Interviewer: The target is a bacterial carboxymuconolactone decarboxylase-like domain-containing protein.

Target sequence: MARITTITALAALYRTDQIDFHLRKGLDNGLTKDELVEAITHLAFYAGWPAAMTAMKTLKTIVEQAEGDTG

Starting minibinder: QSYFALLAAGMSVSDVRRIVREEFDEAVAEVDAEIEEGKRSGSSVIVNLFRTPKKSMIAMHEQIERQLDALKNQ

Folding the sequences together gives this model.
């Protein structure tokens, strides 16, 4: 499954609930936070900076939850 | 929205460049604000998350600008 392509498409559509799921799934399947950040940065070329920043804020929320879960 | 779709819809390269710069500047300001928030909350993970993309954001902004420059010369 092309996880990076799916994340890019969902961010371009401003589907925050669906991008949350796919970002989490990417991490579960072995993508690193840095790889996801890189994909989101490339989103600006295809969908503009506001969409990229919406995706970054979604990733922030996921990372904050994971930080709270790990001691 | 796609900057290059705006060109296809008839917007001038000059106007698209203005939009790209305004949105890039705002995105950088948001990244800086998130770094400051992470520092205040004591979260080095969040600080590092937002510090990591700034070099890539600058590079991507330059790539968008180069593409617009190529279209302006035609």
């Amino acid at each position: 499954m092309a996880r990076i392509t799916t994340i890019t498409a969902l961010a371009a559509l401003y589907r925050t609930d669906q991008i949350d799921f796919h970002l989490r799934k990417g991490l579960d399947n072995g993508l690193t936070k840095d790889e996801l950040v890189e994909a989101i940065t490339h989103l600006a070329f295809y969908a503009g900076w506001p969409a990229a920043m919406t995706a970054m804020k979604t990733l922030k929320t996921i990372v904050e939850q994971a930080e709270g879960d790990t001691g | 929205q796609s900057y290059f779709a705006l060109l296809a819809a008839g917007m001038s390269v000059s106007d698209v460049r203005r939009i790209v710069r305004e949105e890039f500047d705002e995105a950088v300001a948001e990244v800086d604000a998130e770094i400051e928030e992470g520092k205040r909350s004591g979260s080095s993970v969040i600080v590092n998350l937002f510090r990591t993309p700034k070099k890539s954001m600058i590079a991507m902004h330059e790539q968008i600008e180069r593409q617009l420059d190529a279209l302006k010369n035609q």

Designer: All structures and binding outcomes here are computed predictions, not assay measurements.

Interviewer: Does Thr52Arg with Met60Val make the binder less effective?

Designer: No, it is predicted to be more effective, and becomes the reference. On the binder's third helix, Arg52 forms a salt bridge with target Asp34, which threonine only grazed. Val60 keeps methionine's contacts with target His42, Phe45 and Trp49 and adds Thr41. Either mutation could be responsible.

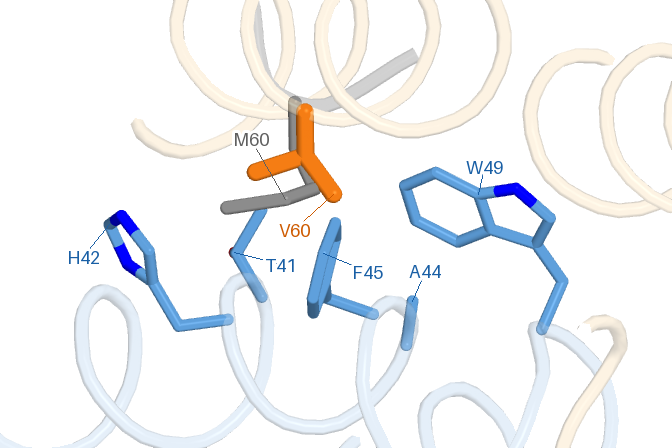
Met60Val beside target Thr41, His42, Phe45 and Trp49, with the old side chain gray, the new orange and the target blue. In every panel, a dashed line is a polar contact in that particular model; the description keeps to bonds found in a majority of the models.

Interviewer: Is the mutant with Ala27Tyr, Val31Tyr, Met57Tyr and Ile64Leu worth pursuing?

Designer: No, predicted binding is far worse. The tyrosines still meet the target around Trp49 and Met53, but binder Ser56 loses its hydrogen bond to target Glu38, and Val60 leaves target His42. The bulky rings may push the helices out of position.

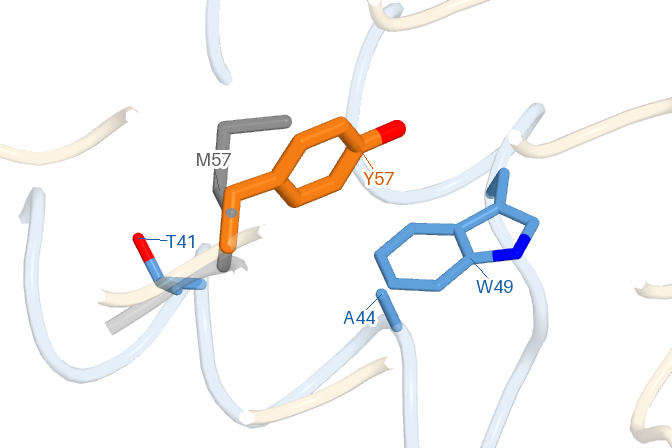
Met57Tyr with target Thr41, Ala44 and Trp49.

Interviewer: What's the binding verdict on Glu23Asp with His61Gln?

Designer: Indifferent: no real predicted change, so the reference stays. Binder Asp23 rests against target Trp49 and Pro50 as glutamate did. Gln61 gains a hydrogen bond to that tryptophan, without evident benefit.

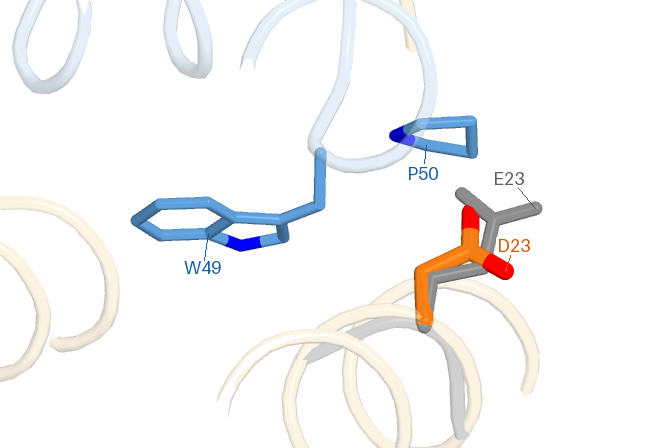
Glu23Asp with target Trp49 and Pro50.

Interviewer: Do Val13Ile, Phe24Tyr, Ser43Asn and Ser56Leu weaken binding?

Designer: No, modelled binding improves, and all four carry forward. Binder Leu56 trades serine's hydrogen bond for broader packing across target Glu38, Thr41 and His42, although binder Arg52 loses its salt bridge. Tyr24 stays on target Trp49, Asn43 skims target Glu67, and Ile13 makes no lasting contact. Extra buried surface at Leu56 is a plausible cause, but it isn't isolated.

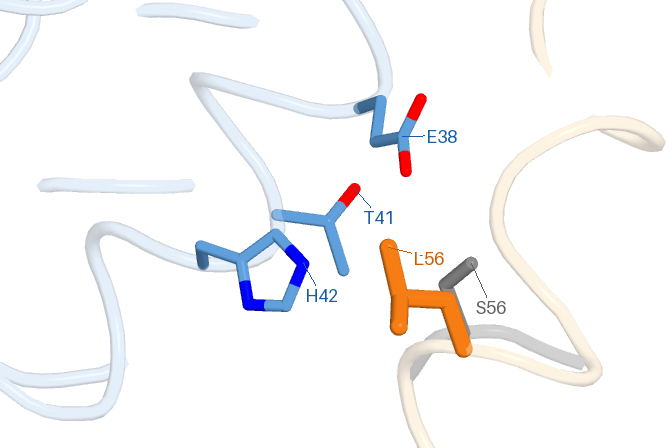
Ser56Leu with target Glu38, Thr41 and His42.

Interviewer: Is combining Asn43Lys, Phe50Ile, Met57Tyr and Gln63Phe worthwhile?

Designer: No, it is predicted to bind far worse. In the reference, binder Phe50 covers target Met56 and Lys60, Met57 meets target Thr41 and Trp49, and Gln63 lies on target Phe45. Reshaping them together may spoil the third helix's fit, but the mutant can't be placed reliably.

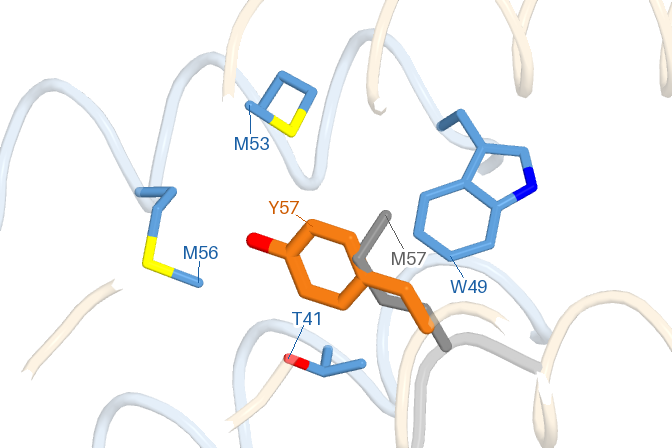
Met57Tyr with target Thr41, Trp49, Met53 and Met56.

Interviewer: What's the verdict on Val31Asn with Pro53Met?

Designer: Favorable: stronger predicted binding, and a new reference. Binder Pro53 touched target Val37 and Thr41; methionine keeps Thr41 and reaches the target's own Met53 and Met56. A flexible hydrophobic chain probably suits that patch, and removing proline may steady the helix. Binder Asn31 largely gives up valine's contact with target Met53.

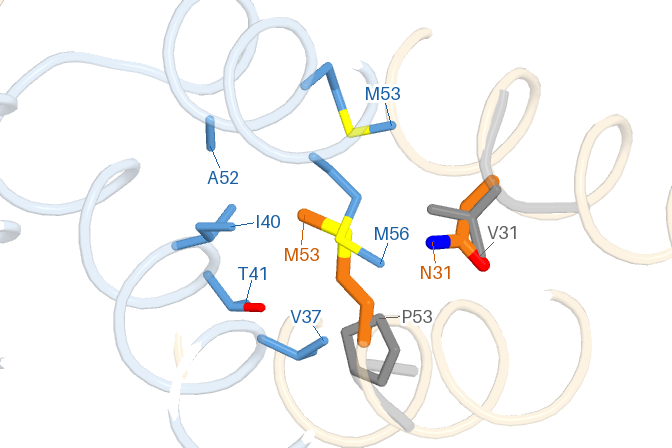
Pro53Met and Val31Asn with target Val37, Thr41, Met53 and Met56.

Interviewer: Does Glu30Asp with Val60Ala make the binder less effective?

Designer: Yes, in the prediction. Binder Asp30 preserves the salt bridge to target Lys57, whereas Ala60 loses target Thr41 and His42, keeping only Trp49. Alanine seems too small for that space.

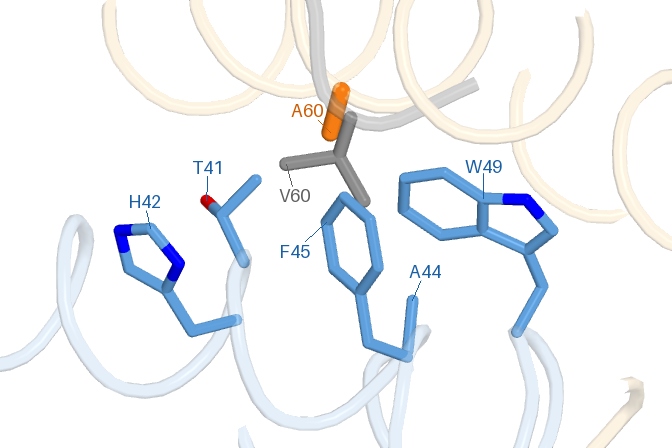
Val60Ala with target Thr41, His42, Phe45 and Trp49.

Interviewer: Is Glu23Asp with Ala33Gly worth pursuing?

Designer: Not for binding, which is predicted to stay about the same. Binder Asp23 touches target Trp49 as well as Pro50, while binder position 33 has no consistent target contact either way. Neither mutation is kept.

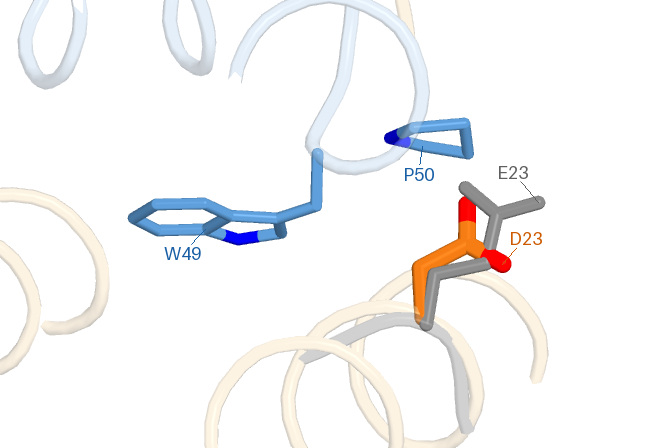
Glu23Asp beside target Trp49 and Pro50.

Interviewer: What's the verdict on Tyr3Arg, Ala27Ser, Leu49Arg and Val60Ala?

Designer: Unfavorable: much weaker predicted binding, with no dependable bound structure. In the reference, binder Tyr3, Ala27 and Val60 all touch target Trp49, and Leu49 lies against target Lys33 and Val37. The mutations may strip packing from the tryptophan while putting positive charge beside a lysine.

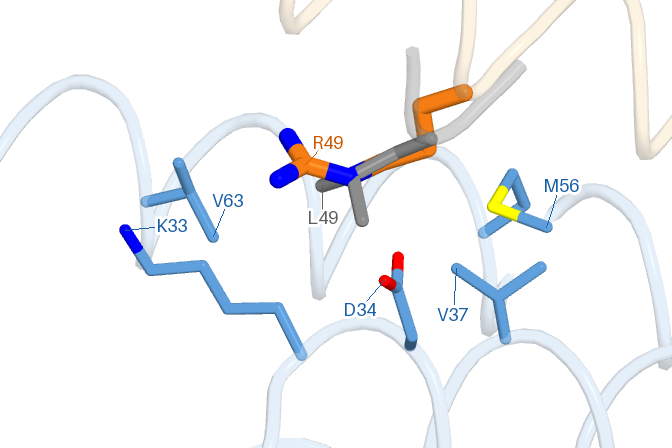
Leu49Arg with target Lys33, Asp34 and Val37.

Interviewer: Do Tyr3Lys and Val60His weaken binding?

Designer: Yes, computed binding is weaker. Tyr3, on the binder's first helix, covered target Gly48 and Trp49 and hydrogen-bonded to the latter's backbone; lysine merely brushes target Phe45. Binder His60 touches target Phe45 and Trp49 but loses Thr41 and His42. Both losses could matter.

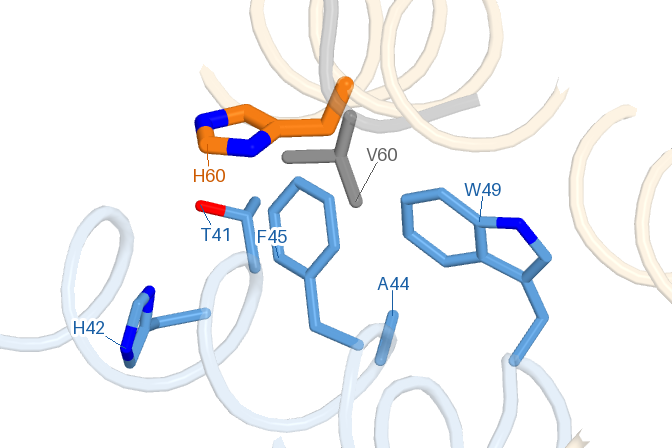
Val60His with target Thr41, His42, Phe45 and Trp49.

Interviewer: Is the mutant with Glu23Lys, Ala27Val, Glu34Gly and Leu49Val worth pursuing?

Designer: No, it is expected to bind far worse, and its placement is too uncertain to read contacts from. Glycine cannot make binder Glu34's salt bridge to target Lys60 and may loosen the second helix. Valine might also crowd the spot where Ala27 meets target Trp49 and Met53.

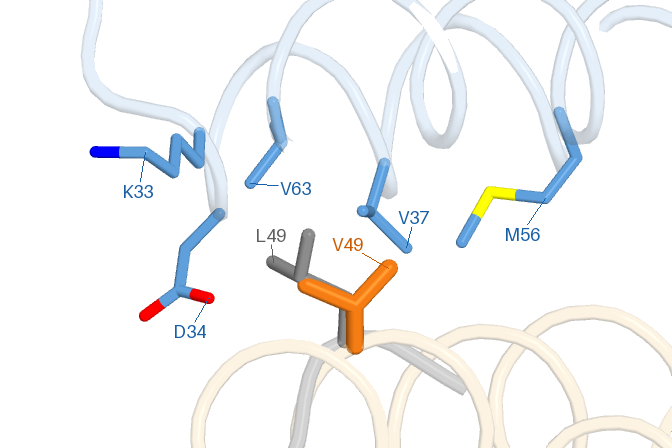
Leu49Val, overlaid on the reference's pose, with target Lys33, Asp34 and Val37.

Interviewer: And the verdict on Phe4Leu, Glu34Gln, Glu37Lys and Leu49His?

Designer: Unfavorable: far weaker predicted binding, without a trustworthy arrangement. Binder Glu34 and Glu37 both paired with target Lys60, so neutralizing one and reversing the other probably hurts. Changing Phe4 on target Phe45, and Leu49 on target Lys33 and Val37, may add to the cost.

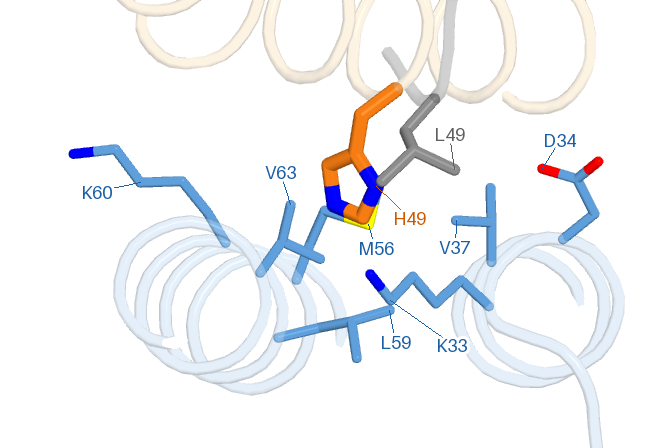
Leu49His with target Lys33, Val37, Leu59 and Lys60.

Interviewer: Does Glu23Lys with Gln67Phe make the binder less effective?

Designer: Yes, predicted binding drops. Binder Lys23 still meets target Pro50, and Phe67 still meets target Phe45, so those contacts don't explain it. Elsewhere, binder Gln1 loses its backbone hydrogen bond to target Ala47, though Ser2 gains one to target Tyr46.

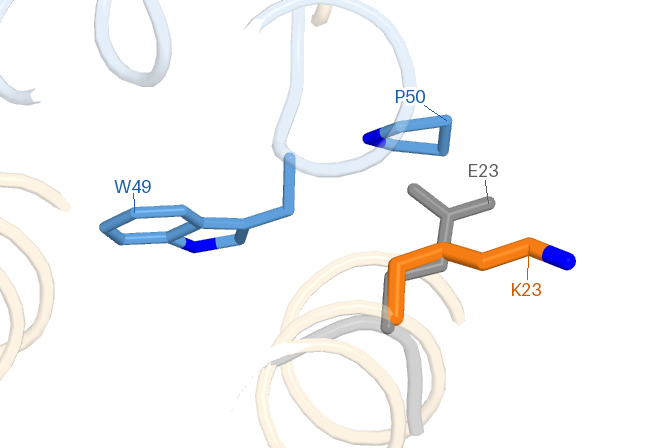
Glu23Lys with target Trp49 and Pro50.

Interviewer: Is Leu56Ala with Val60Ile worth taking further?

Designer: No, it binds worse in the model. Binder Ala56 keeps target Thr41 but loses leucine's reach to Val37 and Glu38. Ile60 retains valine's partners and adds target Phae45. Lost packing at position 56 seems the likelier cause, though isoleucine's bulk could contribute.

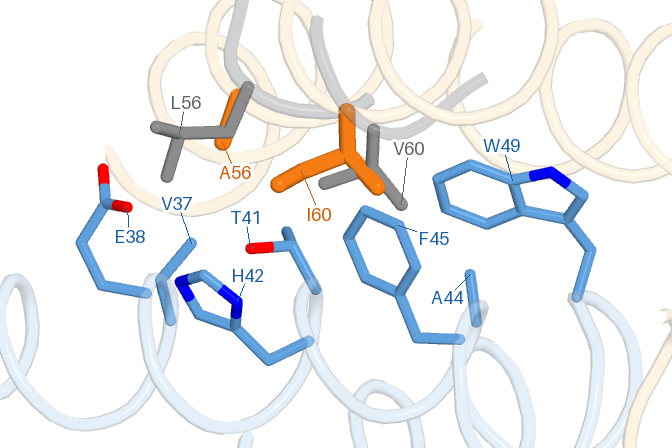
Val60Ile and Leu56Ala with target Val37, Glu38, Thr41, His42 and Phe45.

Interviewer: What's the verdict on Gln1Trp with Glu34Trp?

Designer: Unfavorable: weaker predicted binding. Binder Trp34 spreads over target Met53, Met56, Lys57 and Lys60 but forfeits the salt bridge, and Trp1 loses the backbone hydrogen bond to target Ala47. The wider contact apparently doesn't repay those polar interactions.

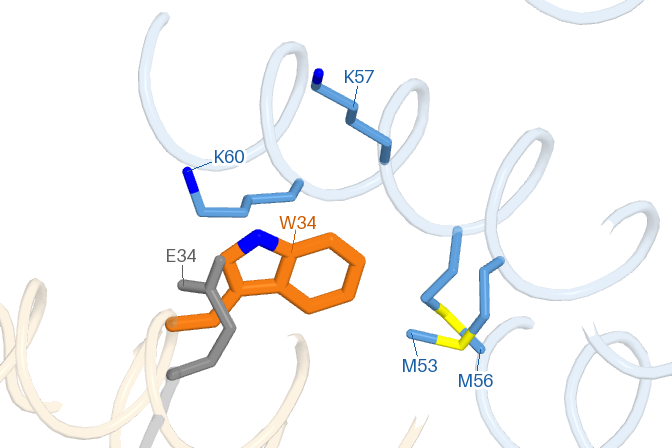
Glu34Trp with target Met53, Met56, Lys57 and Lys60.

Interviewer: Do Glu23Asp, Tyr24Phe, Asn31Val and Arg52Thr make the binder less effective?

Designer: No, it is predicted to be about equally effective, and the reference stands. Binder Phe24 stays on target Trp49, Val31 regains target Met53, and Thr52 keeps target Val37 but leaves Asp34. These three restore starting residues, which suggests that the earlier gains owe more to their companions: Val60, Met53 and perhaps Leu56.

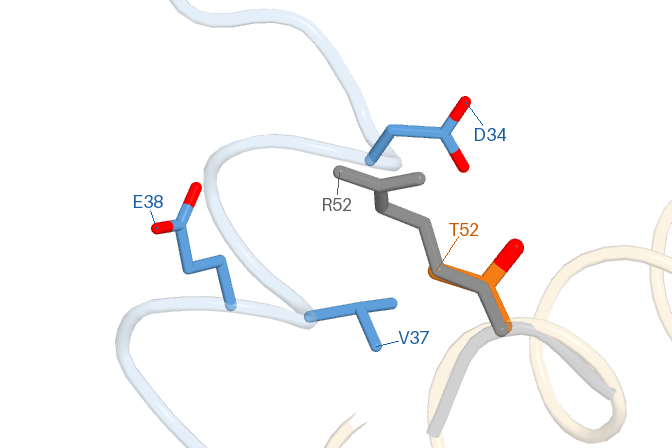
Arg52Thr with target Asp34, Val37 and Glu38.

Interviewer: Which design is best overall?

Designer: The one carrying Val13Ile, Phe24Tyr, Val31Asn, Ser43Asn, Thr52Arg, Pro53Met, Ser56Leu and Met60Val. It is predicted to bind far better than the start, with a confidently modelled interface.

Final sequence: QSYFALLAAGMSISDVRRIVREEYDEAVAENDAEIEEGKRSGNSVIVNLFRRMKKLMIAVHEQIERQLDALKNQ

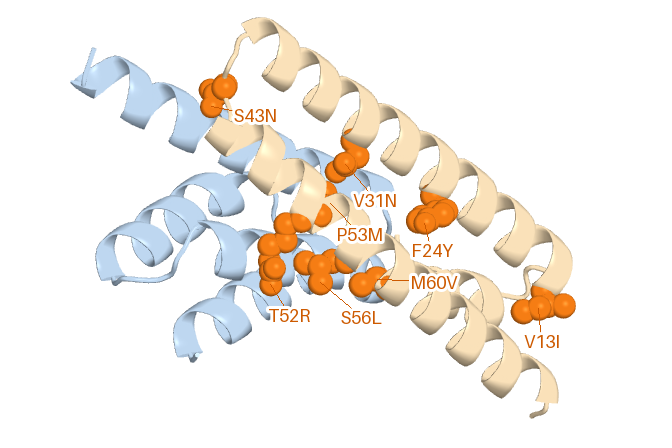
The whole final complex, with the target pale blue, the binder pale orange and side chains that differ from the start as orange spheres.

Interviewer: What does this target want from a binder?

Designer: The predictions favor a hydrophobic face on the binder's third helix, centered on target Thr41. That means methionine at 53 to reach the target's methionines, leucine at 56 across target Val37 and Glu38, and compact valine at 60 by target His42, with binder Leu49 and Phe50 extending the face. Target Trp49 is surrounded by binder Tyr3, an aromatic at 24, small Ala27 and Met57, while Phe4 and Ile64 meet target Phe45. On the second helix, acidic side chains at 30, 34 and 37 pair with target Lys57 and Lys60.

The warnings are less certain, because the mutations come in groups. The predictions disfavor mutants that remove the acids facing target Lys60, put a positive charge at binder position 3 or 23, replace Leu49, or put tyrosine at 57. They also favor keeping Leu56 over alanine, and Val60 over alanine or histidine.